The target is the competence protein ComFB from Arcobacteraceae, and the sequence used here may represent a single domain of it. Its binding site is a largely helical surface that combines acidic side chains with aromatic and aliphatic ones. The binder is a nanobody (VHH) of 116 residues.

Target sequence: MNVIEQLEKLLKTEVLIQVNEEIKVIEKFLLKQKDSEDLKVELDYMLDVKKYYEQVLLHIDKKILSEEDAVKILQDLEDMRDDEDDI

Starting nanobody sequence: EVKLVESGGGLVQPGGSLRLSCAASGSYIIFLAMGWYRQTPGKQRDLVADISISDRTNYGDSVKGRFTISRDNTKNTVYLQMNSLKPEDTAVYYCYGRDIKGNIYWGQGTQVTVSS

This is the structural model for those sequences.
């Protein structure tokens, strides 16, 4: 499986699922705390993250995304996973 | 390497209009939050306008209703349409971009002068 196929699989089966779950959690908290600017900022950030990865998938589908870019995105995702394991 | 190049600055009379352009290379602008800051001598850079990856826009209070930020993904370019220009809009205008890792990229700046 080449790096573009690995990235596509990771985005569809893990990353976007986790991002959508986080968005749902934030939206539930906002129902209880409708004035929270911190939750609004967090939601806006997660919506941008979701859009970013959706656009990566679009570039994969259009065969625009290079293998070099795919490697960089995979490395970024691996770095973010390591940070999540920290306290 | 992301590079941002501004153009469209110049001298204009009060009440006039200018359109600034920011051409990006090294990344597609659909992967960046993009925006404009301006700076006058002796002051901090002030937010003029930004547009998020999700196309949400935000404007500085002094420019709301007069300035419009937009993007053209086919030209990989962000625009700032500046209408009803005033002398206090005189500044160096900087394009910026921010990727999802938080890296910030600045253009070189373009001078806008509003004077009779």
């Amino acid at each position: 499986m080449n790096v573009i196929e690995q990235l596509e699989k990771l985005l569809k089966t893990e990353v976007l699922i986790q991002v959508n779950e986080e968005i749902k959690v934030i939206e539930k908290f906002l129902l209880k705390q409708k004035d929270s600017e911190d939750l609004k900022v967090e939601l806006d950030y997660m919506l941008d993250v979701k859009k970013y990865y959706e656009q990566v998938l679009l570039h994969i589908d259009k065969k625009i995304l290079s293998e070099e870019d795919a490697v960089k995105i995979l490395q970024d995702l691996e770095d973010m996973r390591d940070d999540e394991d920290d306290i | 390497e992301v590079k941002l190049v501004e153009s469209g600055g110049g001298l204009v009379q009060p009440g006039g209009s200018l359109r600034l352009s920011c051409a990006a290379s090294g990344s597609y602008i659909i992967f960046l939050a993009m925006g404009w800051y301006r700076q006058t001598p002796g002051k901090q850079r002030d937010l003029v306008a930004d547009i998020s990856i999700s196309d949400r826009t935000n404007y500085g209070d002094s420019v709301k209703g007069r300035f419009t930020i937009s993007r053209d993904n086919t030209k990989n370019t962000v625009y700032l349409q500046m209408n009803s220009l005033k002398p206090e809009d005189t500044a160096v205008y900087y394009c910026y971009g921010r990727d999802i890792k938080g890296n910030i990229y600045w253009g070189q700046g373009t001078q806008v002068t509003v004077s009779s």

Numbering is sequential along each chain and follows no antibody scheme. All structures and binding outcomes are computed, and none has been tested by experiment.

In the starting design, CDR1 (Tyr28, Ile30, Phe31) lies over the target's Gln55 and His59. CDR2 (Ser52, Ile53, Ser54, Arg56) gathers around the target's Asp48, while CDR3 (Ile100, Lys101) reaches the target's Tyr52 and Asp76. Every substitution is made in the nanobody, and each variant is compared with the current lead, initially this design.

Phe31Tyr + Ile53Leu alters a ring resting on the target's Tyr52, Gln55, Val56 and His59, and a side chain touching its Asp48, Lys51 and Tyr52. The pair seems not to matter for predicted binding and is not kept. Both replacements retain their partners, and Tyr31 adds a hydrogen bond to His59. The loss of hydrogen bonds from the binder's Ile30 and Ser52 may offset that gain.

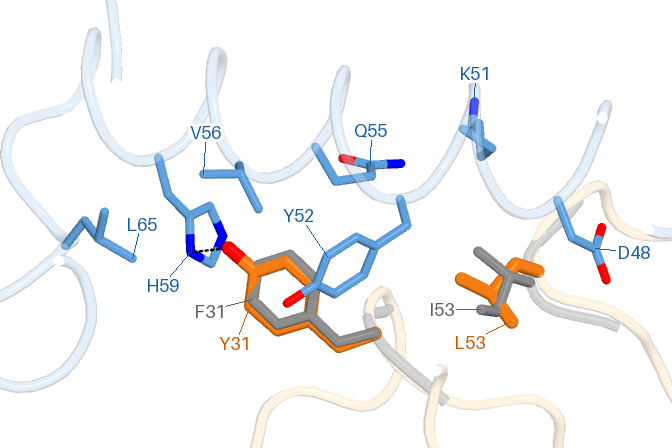
Phe31Tyr + Ile53Leu near target Asp48, Tyr52 and His59, with old side chains gray, new ones orange and target residues blue. The close-ups each come from a single predicted structure, whose polar contacts are dashed; the text goes by what most predictions agree on, which may be fewer bonds.

Ser54Arg + Arg56Lys replaces a serine hydrogen-bonded to the target's Asp48 and Leu47 backbone, and an arginine forming salt bridges with its Asp44 and Asp48. Relative to the current lead, the pair is predicted to strongly disfavor complex formation. No reliable pose emerges. Arginine complements the local charge but may be too bulky for the serine's place.

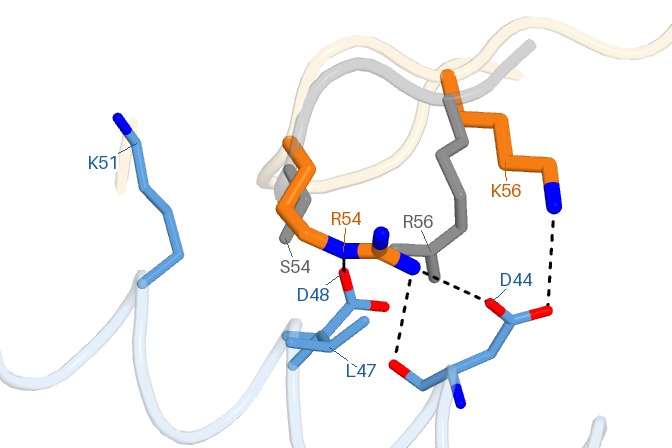
Ser54Arg + Arg56Lys beside target Asp44, Leu47 and Asp48.

Ile53Trp + Arg56Lys + Ile100Tyr changes the same arginine and the isoleucines that flank the target's Tyr52. Placed in the current lead, the set shifts predicted binding very unfavorably. The binder has no well-defined position, perhaps because the large rings crowd the helix.

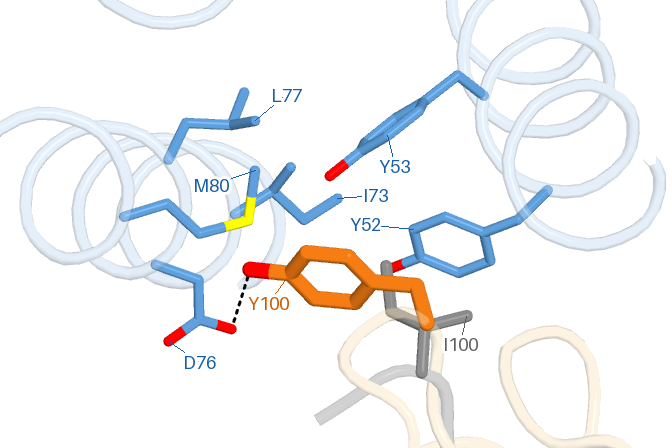
Ile100Tyr among target Tyr52, Ile73, Asp76 and Met80.

Ile30Val + Arg56Lys again alters the arginine, together with an isoleucine that touches the target's Gln55 and His59 and bonds to Gln55 through its backbone. Predicted binding is better than that of the current lead, and both substitutions are carried forward. Val30 keeps only the packing on Gln55, Lys56 pairs only with Asp44, and Ser54 loses its bond to Leu47. These losses do not explain the gain.

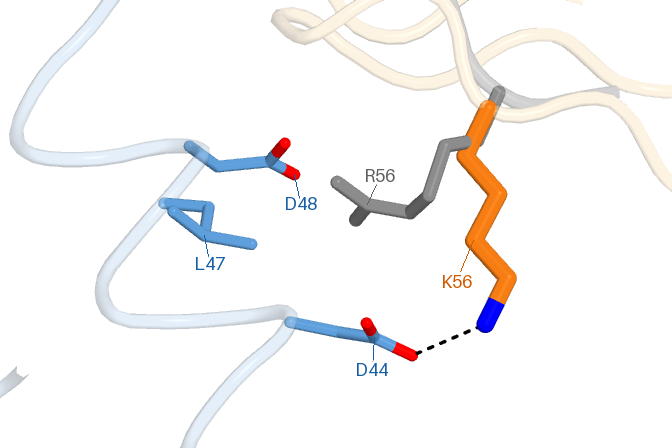
Arg56Lys beside target Asp44, Leu47 and Asp48.

Ser54Thr adds a methyl group to a residue that now rests on the target's Leu47 and hydrogen-bonds to its Asp48. The predicted result is a setback. Thr54 preserves these interactions and reaches Lys51, while the binder's Ile100 trades packing on the target's Val49 for a backbone bond to Tyr45. The methyl group may slightly disturb how this lead sits.

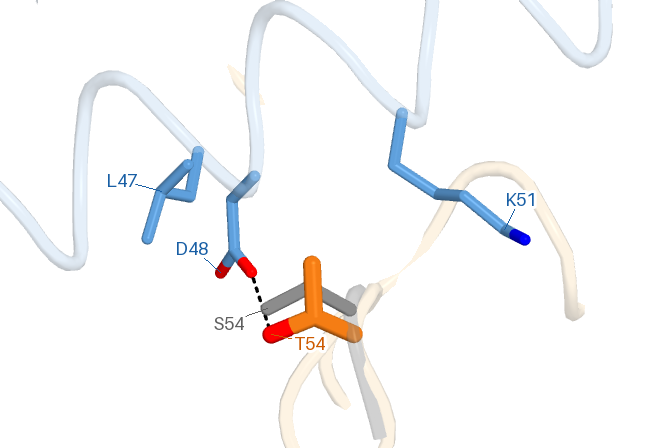
Ser54Thr beside target Leu47, Asp48 and Lys51.

Val30Ile + Ile100Phe enlarges one residue lying against the target's Gln55 and another against its Val49 and Tyr52. The variant is predicted to be a far worse binder than the current lead, and no credible pose is found. As with tyrosine earlier, a ring at position 100 may fit poorly where isoleucine sits.

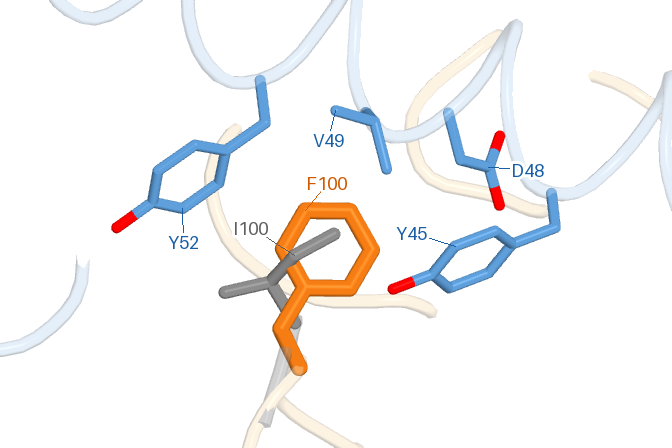
Ile100Phe among target Tyr45, Val49 and Tyr52.

Val30Ile alone tests the residue touching the target's Gln55. It seems to hurt predicted binding, although Ile30 recovers its backbone bond to Gln55 and its contact with His59. Valine is thus preferred in this background, for reasons the contacts do not reveal. Because a pose survives, Phe100 probably contributes to the previous variant's larger loss.

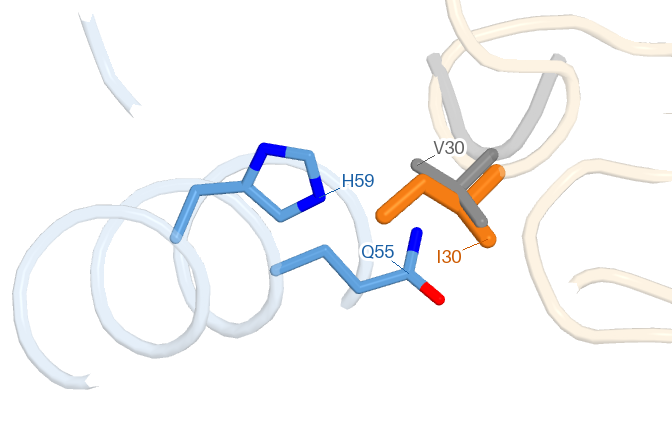
Val30Ile beside target Gln55 and His59.

Phe31Leu + Ile53Glu + Ser54Leu changes the ring spanning the target's Tyr52 to His59 and two residues in contact with its Asp48. The set is predicted to strongly disfavor the complex, whose arrangement becomes uncertain. Plausibly, glutamate repels Asp48 while leucine at position 54 removes a hydroxyl that bonds to it.

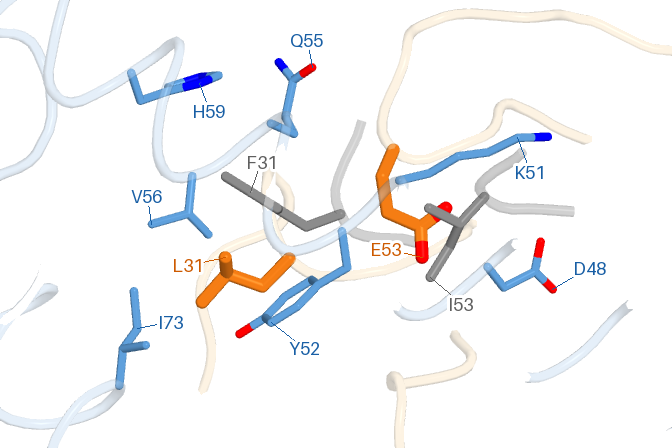
Phe31Leu + Ile53Glu near target Asp48, Tyr52 and His59.

Tyr28Asp + Ser52Asp + Ser54Thr replaces a tyrosine resting on the target's His59 and both serines bonded to its Asp48. These substitutions shift predicted binding very unfavorably and yield no dependable pose. Charge repulsion is a likely contributor, since Asp52 puts a carboxylate where a hydroxyl faced the target's own carboxylate.

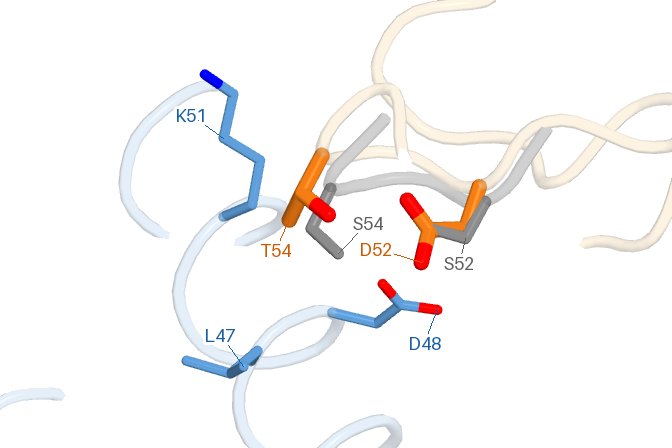
Ser54Thr + Ser52Asp laid onto the earlier design's pose, near target Leu47, Asp48 and Lys51.

Tyr28His + Ile53Ser + Ser54Tyr affects the contact with the target's His59 and those along its Leu47, Asp48, Lys51 and Tyr52. Modelled binding is far worse than that of the current lead, and the placement is unresolved. Removing nonpolar surface at position 53 and adding bulk at 54 could each be responsible.

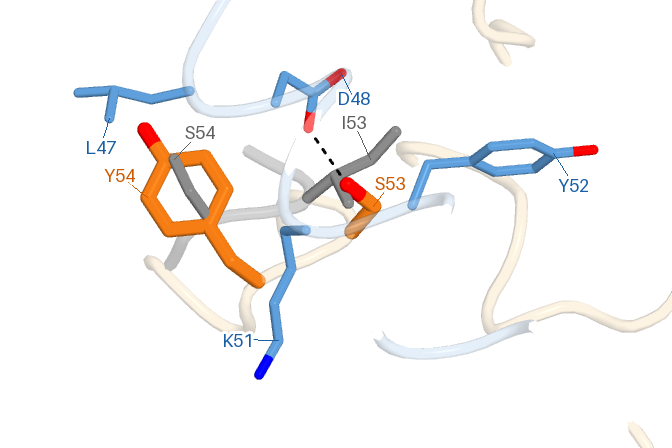
Ser54Tyr + Ile53Ser beside target Leu47, Asp48, Lys51 and Tyr52.

Lys56Tyr replaces the lysine that forms a salt bridge with the target's Asp44. The predicted result is an improvement, and the variant becomes the current lead. Tyr56 only grazes Asp44, Leu47 and Asp48, but the binder shifts. Its Phe31 leaves the target's Tyr52, Gln55 and Val56, while its Tyr28 gains a hydrogen bond to His59 and packing on Leu65 and Asp69. The benefit probably comes from this reseating, far from the substitution itself.

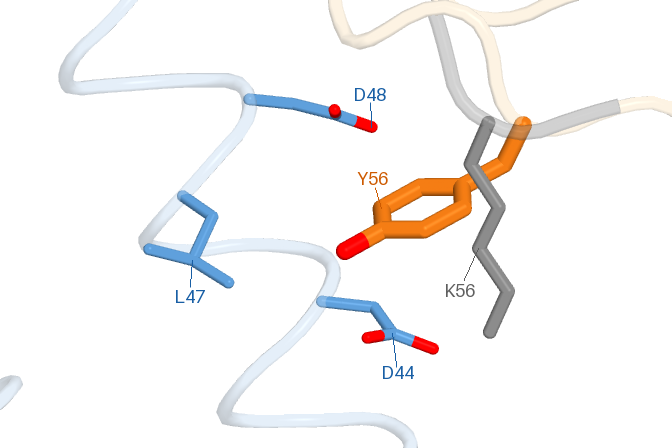
Lys56Tyr near target Asp44, Leu47 and Asp48.

Tyr28Leu + Ile53Val + Tyr56Trp alters the tyrosine now contacting the target's His59, Leu65, Asp69 and Ile73, the isoleucine on its Asp48, Lys51 and Tyr52, and the loosely engaged Tyr56. The variant is predicted to bind worse than the current lead. Val53 keeps the same partners and Trp56 merely brushes Asp48, whereas Leu28 makes only a backbone bond to Asp69. The missing ring at position 28 is the likeliest cause, though it is not isolated.

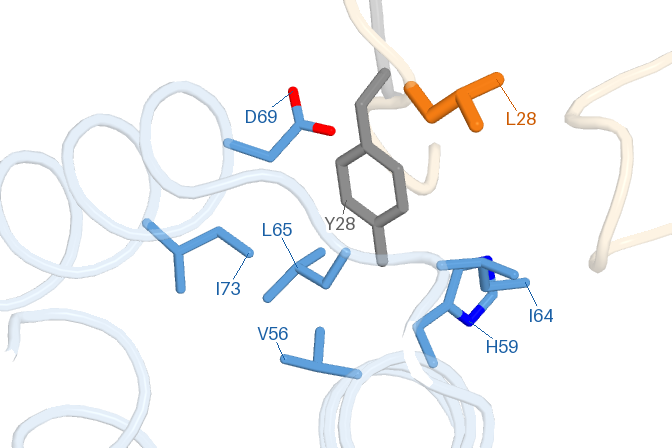
Tyr28Leu near target His59, Leu65, Asp69 and Ile73.

Ser54Pro removes a hydrogen bond donor to the target's Asp48. It seems to hurt predicted binding. Pro54 scarcely reaches Lys51, and the pose moves: the binder's Ser52 also loses Asp48, and its Ile53 slides from Asp48 and Tyr52 toward Gln55. Proline has neither a hydroxyl nor a backbone NH, which probably unsettles the loop's hold on the aspartate.

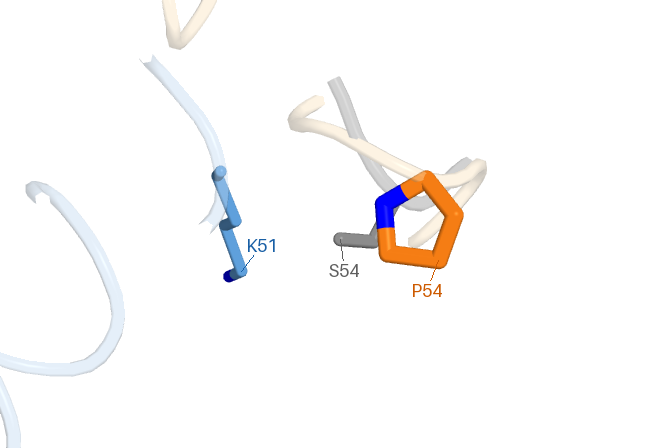
Ser54Pro near target Lys51, with the old binder laid onto the new pose.

Tyr28Phe deletes the hydroxyl from the residue that hydrogen-bonds to the target's His59 and packs around its Leu65. Relative to the current lead, this is predicted to disfavor complex formation. Phe28 still touches His59, Leu65 and Asp69 and gains a backbone bond to Asp69, but loses the His59 bond and the Ile73 contact. The hydroxyl therefore appears to contribute something the ring alone cannot.

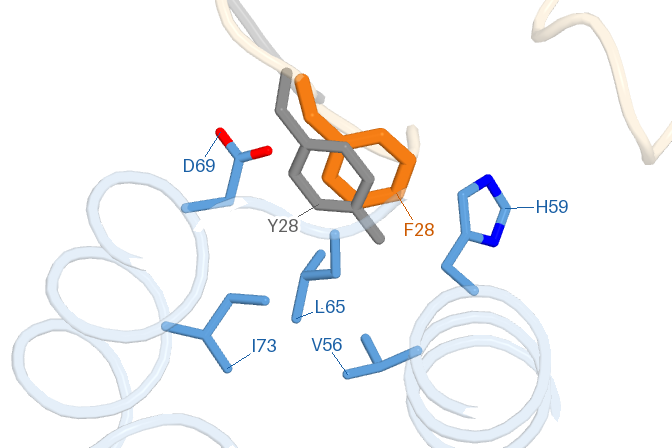
Tyr28Phe among target His59, Leu65, Asp69 and Ile73.

Tyr28Trp + Ile53Glu + Ser54Arg changes that tyrosine and two residues facing the target's Asp48. Together they shift predicted binding very unfavorably. Trp28 retains only packing on His59 and Leu65, Glu53 keeps the isoleucine's neighbors, and Arg54 forms salt bridges with Asp44 and Asp48. The new ion pairs apparently cannot compensate for a poorer fit at position 28, an acid beside Asp48, or both.

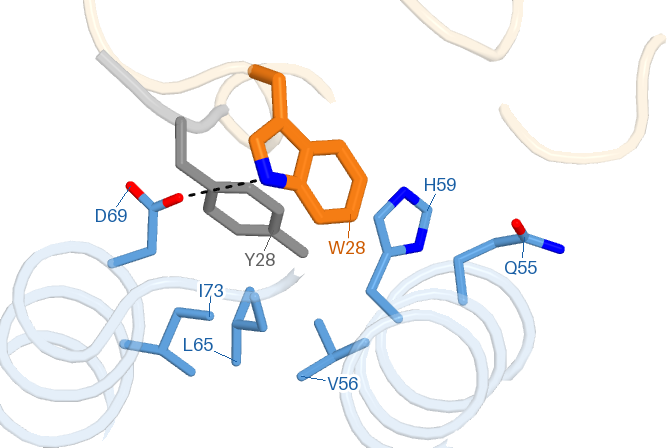
Tyr28Trp near target His59, Leu65 and Asp69.

Ser54Thr + Lys101Arg alters the serine bonded to the target's Asp48 and a lysine paired with its Asp76 and Asp79. Predicted binding is far worse than that of the current lead. Thr54 keeps the hydrogen bond and adds packing on Asp48 and Lys51. Arg101 bonds to the Asp76 backbone and touches Asp79 and Met80, but forms neither salt bridge, which may account for the decline.

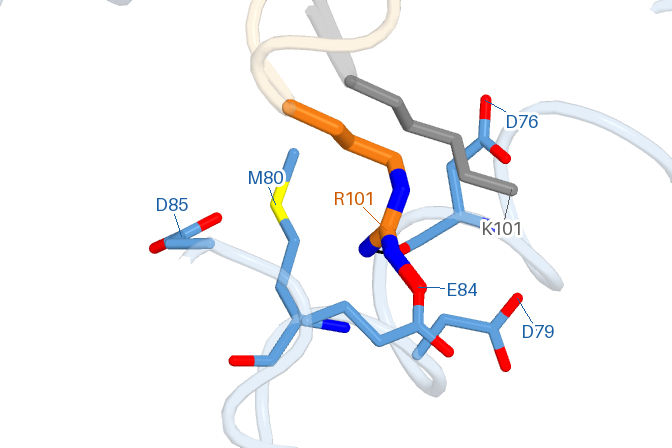
Lys101Arg near target Asp76, Asp79 and Met80.

Val30Ile + Ala33Val + Ser54Thr changes a valine now resting on the target's Tyr52, an alanine with no steady target contact, and the serine at the target's Asp48. The predicted result is an improvement, and all three are carried forward. Ile30 spreads across Tyr52, Gln55, Val56 and His59, covering surface that Phe31 vacated. Thr54 keeps its bond and packs on Asp48 and Lys51, while Val33 stays off the interface. Val30Ile and Ser54Thr each fare worse alone in an earlier lead, so the shifted pose or the accompanying substitutions may be what accommodates them.

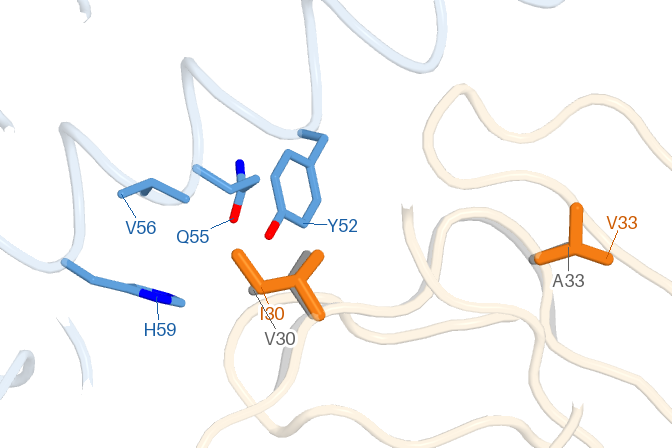
Val30Ile + Ala33Val, with target Tyr52, Gln55, Val56 and His59.

Tyr28Arg + Ile30Arg + Thr54Val replaces both CDR1 residues packed around the target's His59 and the threonine bonded to its Asp48. The variant is predicted to be a far worse binder than the current lead and has no trustworthy pose. Charged side chains probably suit the CDR1 patch poorly, and valine mimics threonine's shape without its hydroxyl.

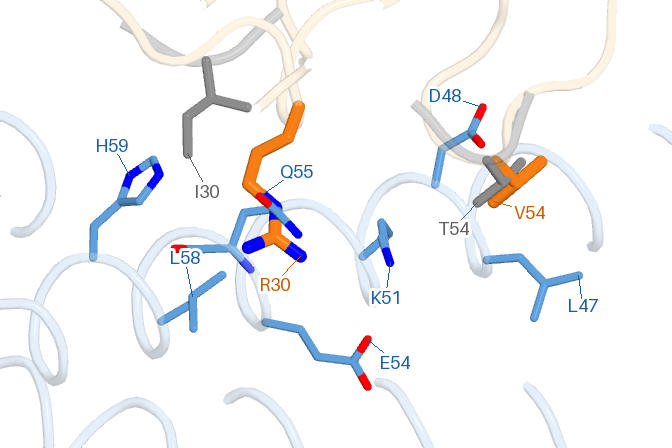
Thr54Val + Ile30Arg laid onto the earlier design's pose, near target Asp48, Lys51, Gln55 and His59.

The best design overall is therefore the lead obtained with Val30Ile + Ala33Val + Ser54Thr. Since position 30 has returned to isoleucine, it differs from the start by Ala33Val + Ser54Thr + Arg56Tyr. Its predicted binding is far better than that of the starting design, and its interface is modelled with confidence.

Final nanobody sequence: EVKLVESGGGLVQPGGSLRLSCAASGSYIIFLVMGWYRQTPGKQRDLVADISITDYTNYGDSVKGRFTISRDNTKNTVYLQMNSLKPEDTAVYYCYGRDIKGNIYWGQGTQVTVSS

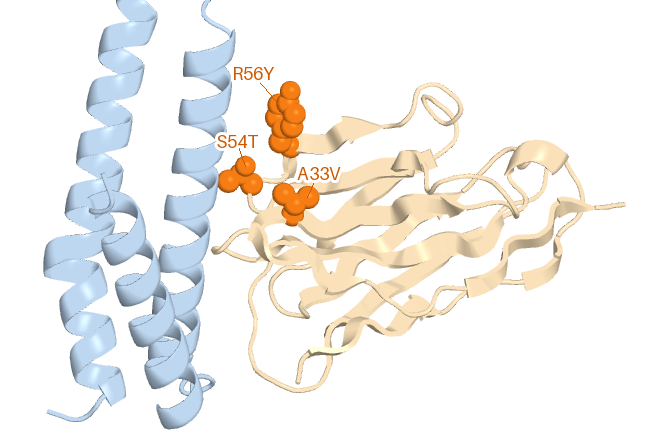
The final complex, with the target pale blue, the binder pale orange and side chains that differ from the start as orange spheres.

For this target, the predictions favor a binder with compact nonpolar side chains along the helix and well-placed polar groups around them. The binder's Ile30, Leu32, Ile53 and Ile100 surround the target's Tyr52, with the choice between isoleucine and valine at position 30 depending on context. Position 28 favors tyrosine, whose ring packs on the target's Leu65 and Asp69 and which hydrogen-bonds to His59. Positions 52 and 54 favor small hydroxyl-bearing residues facing the target's Asp48, and position 101 a lysine bridging its Asp76 and Asp79. Position 56 does not appear to need a salt bridge to the target's Asp44.

The predictions argue against proline at position 54 and phenylalanine at 28. Less directly, because the evidence comes from combined substitutions, they also disfavor acids near the target's Asp48, bulky residues at 54, aromatic rings at 100, charged residues at 28 or 30, and arginine at 101.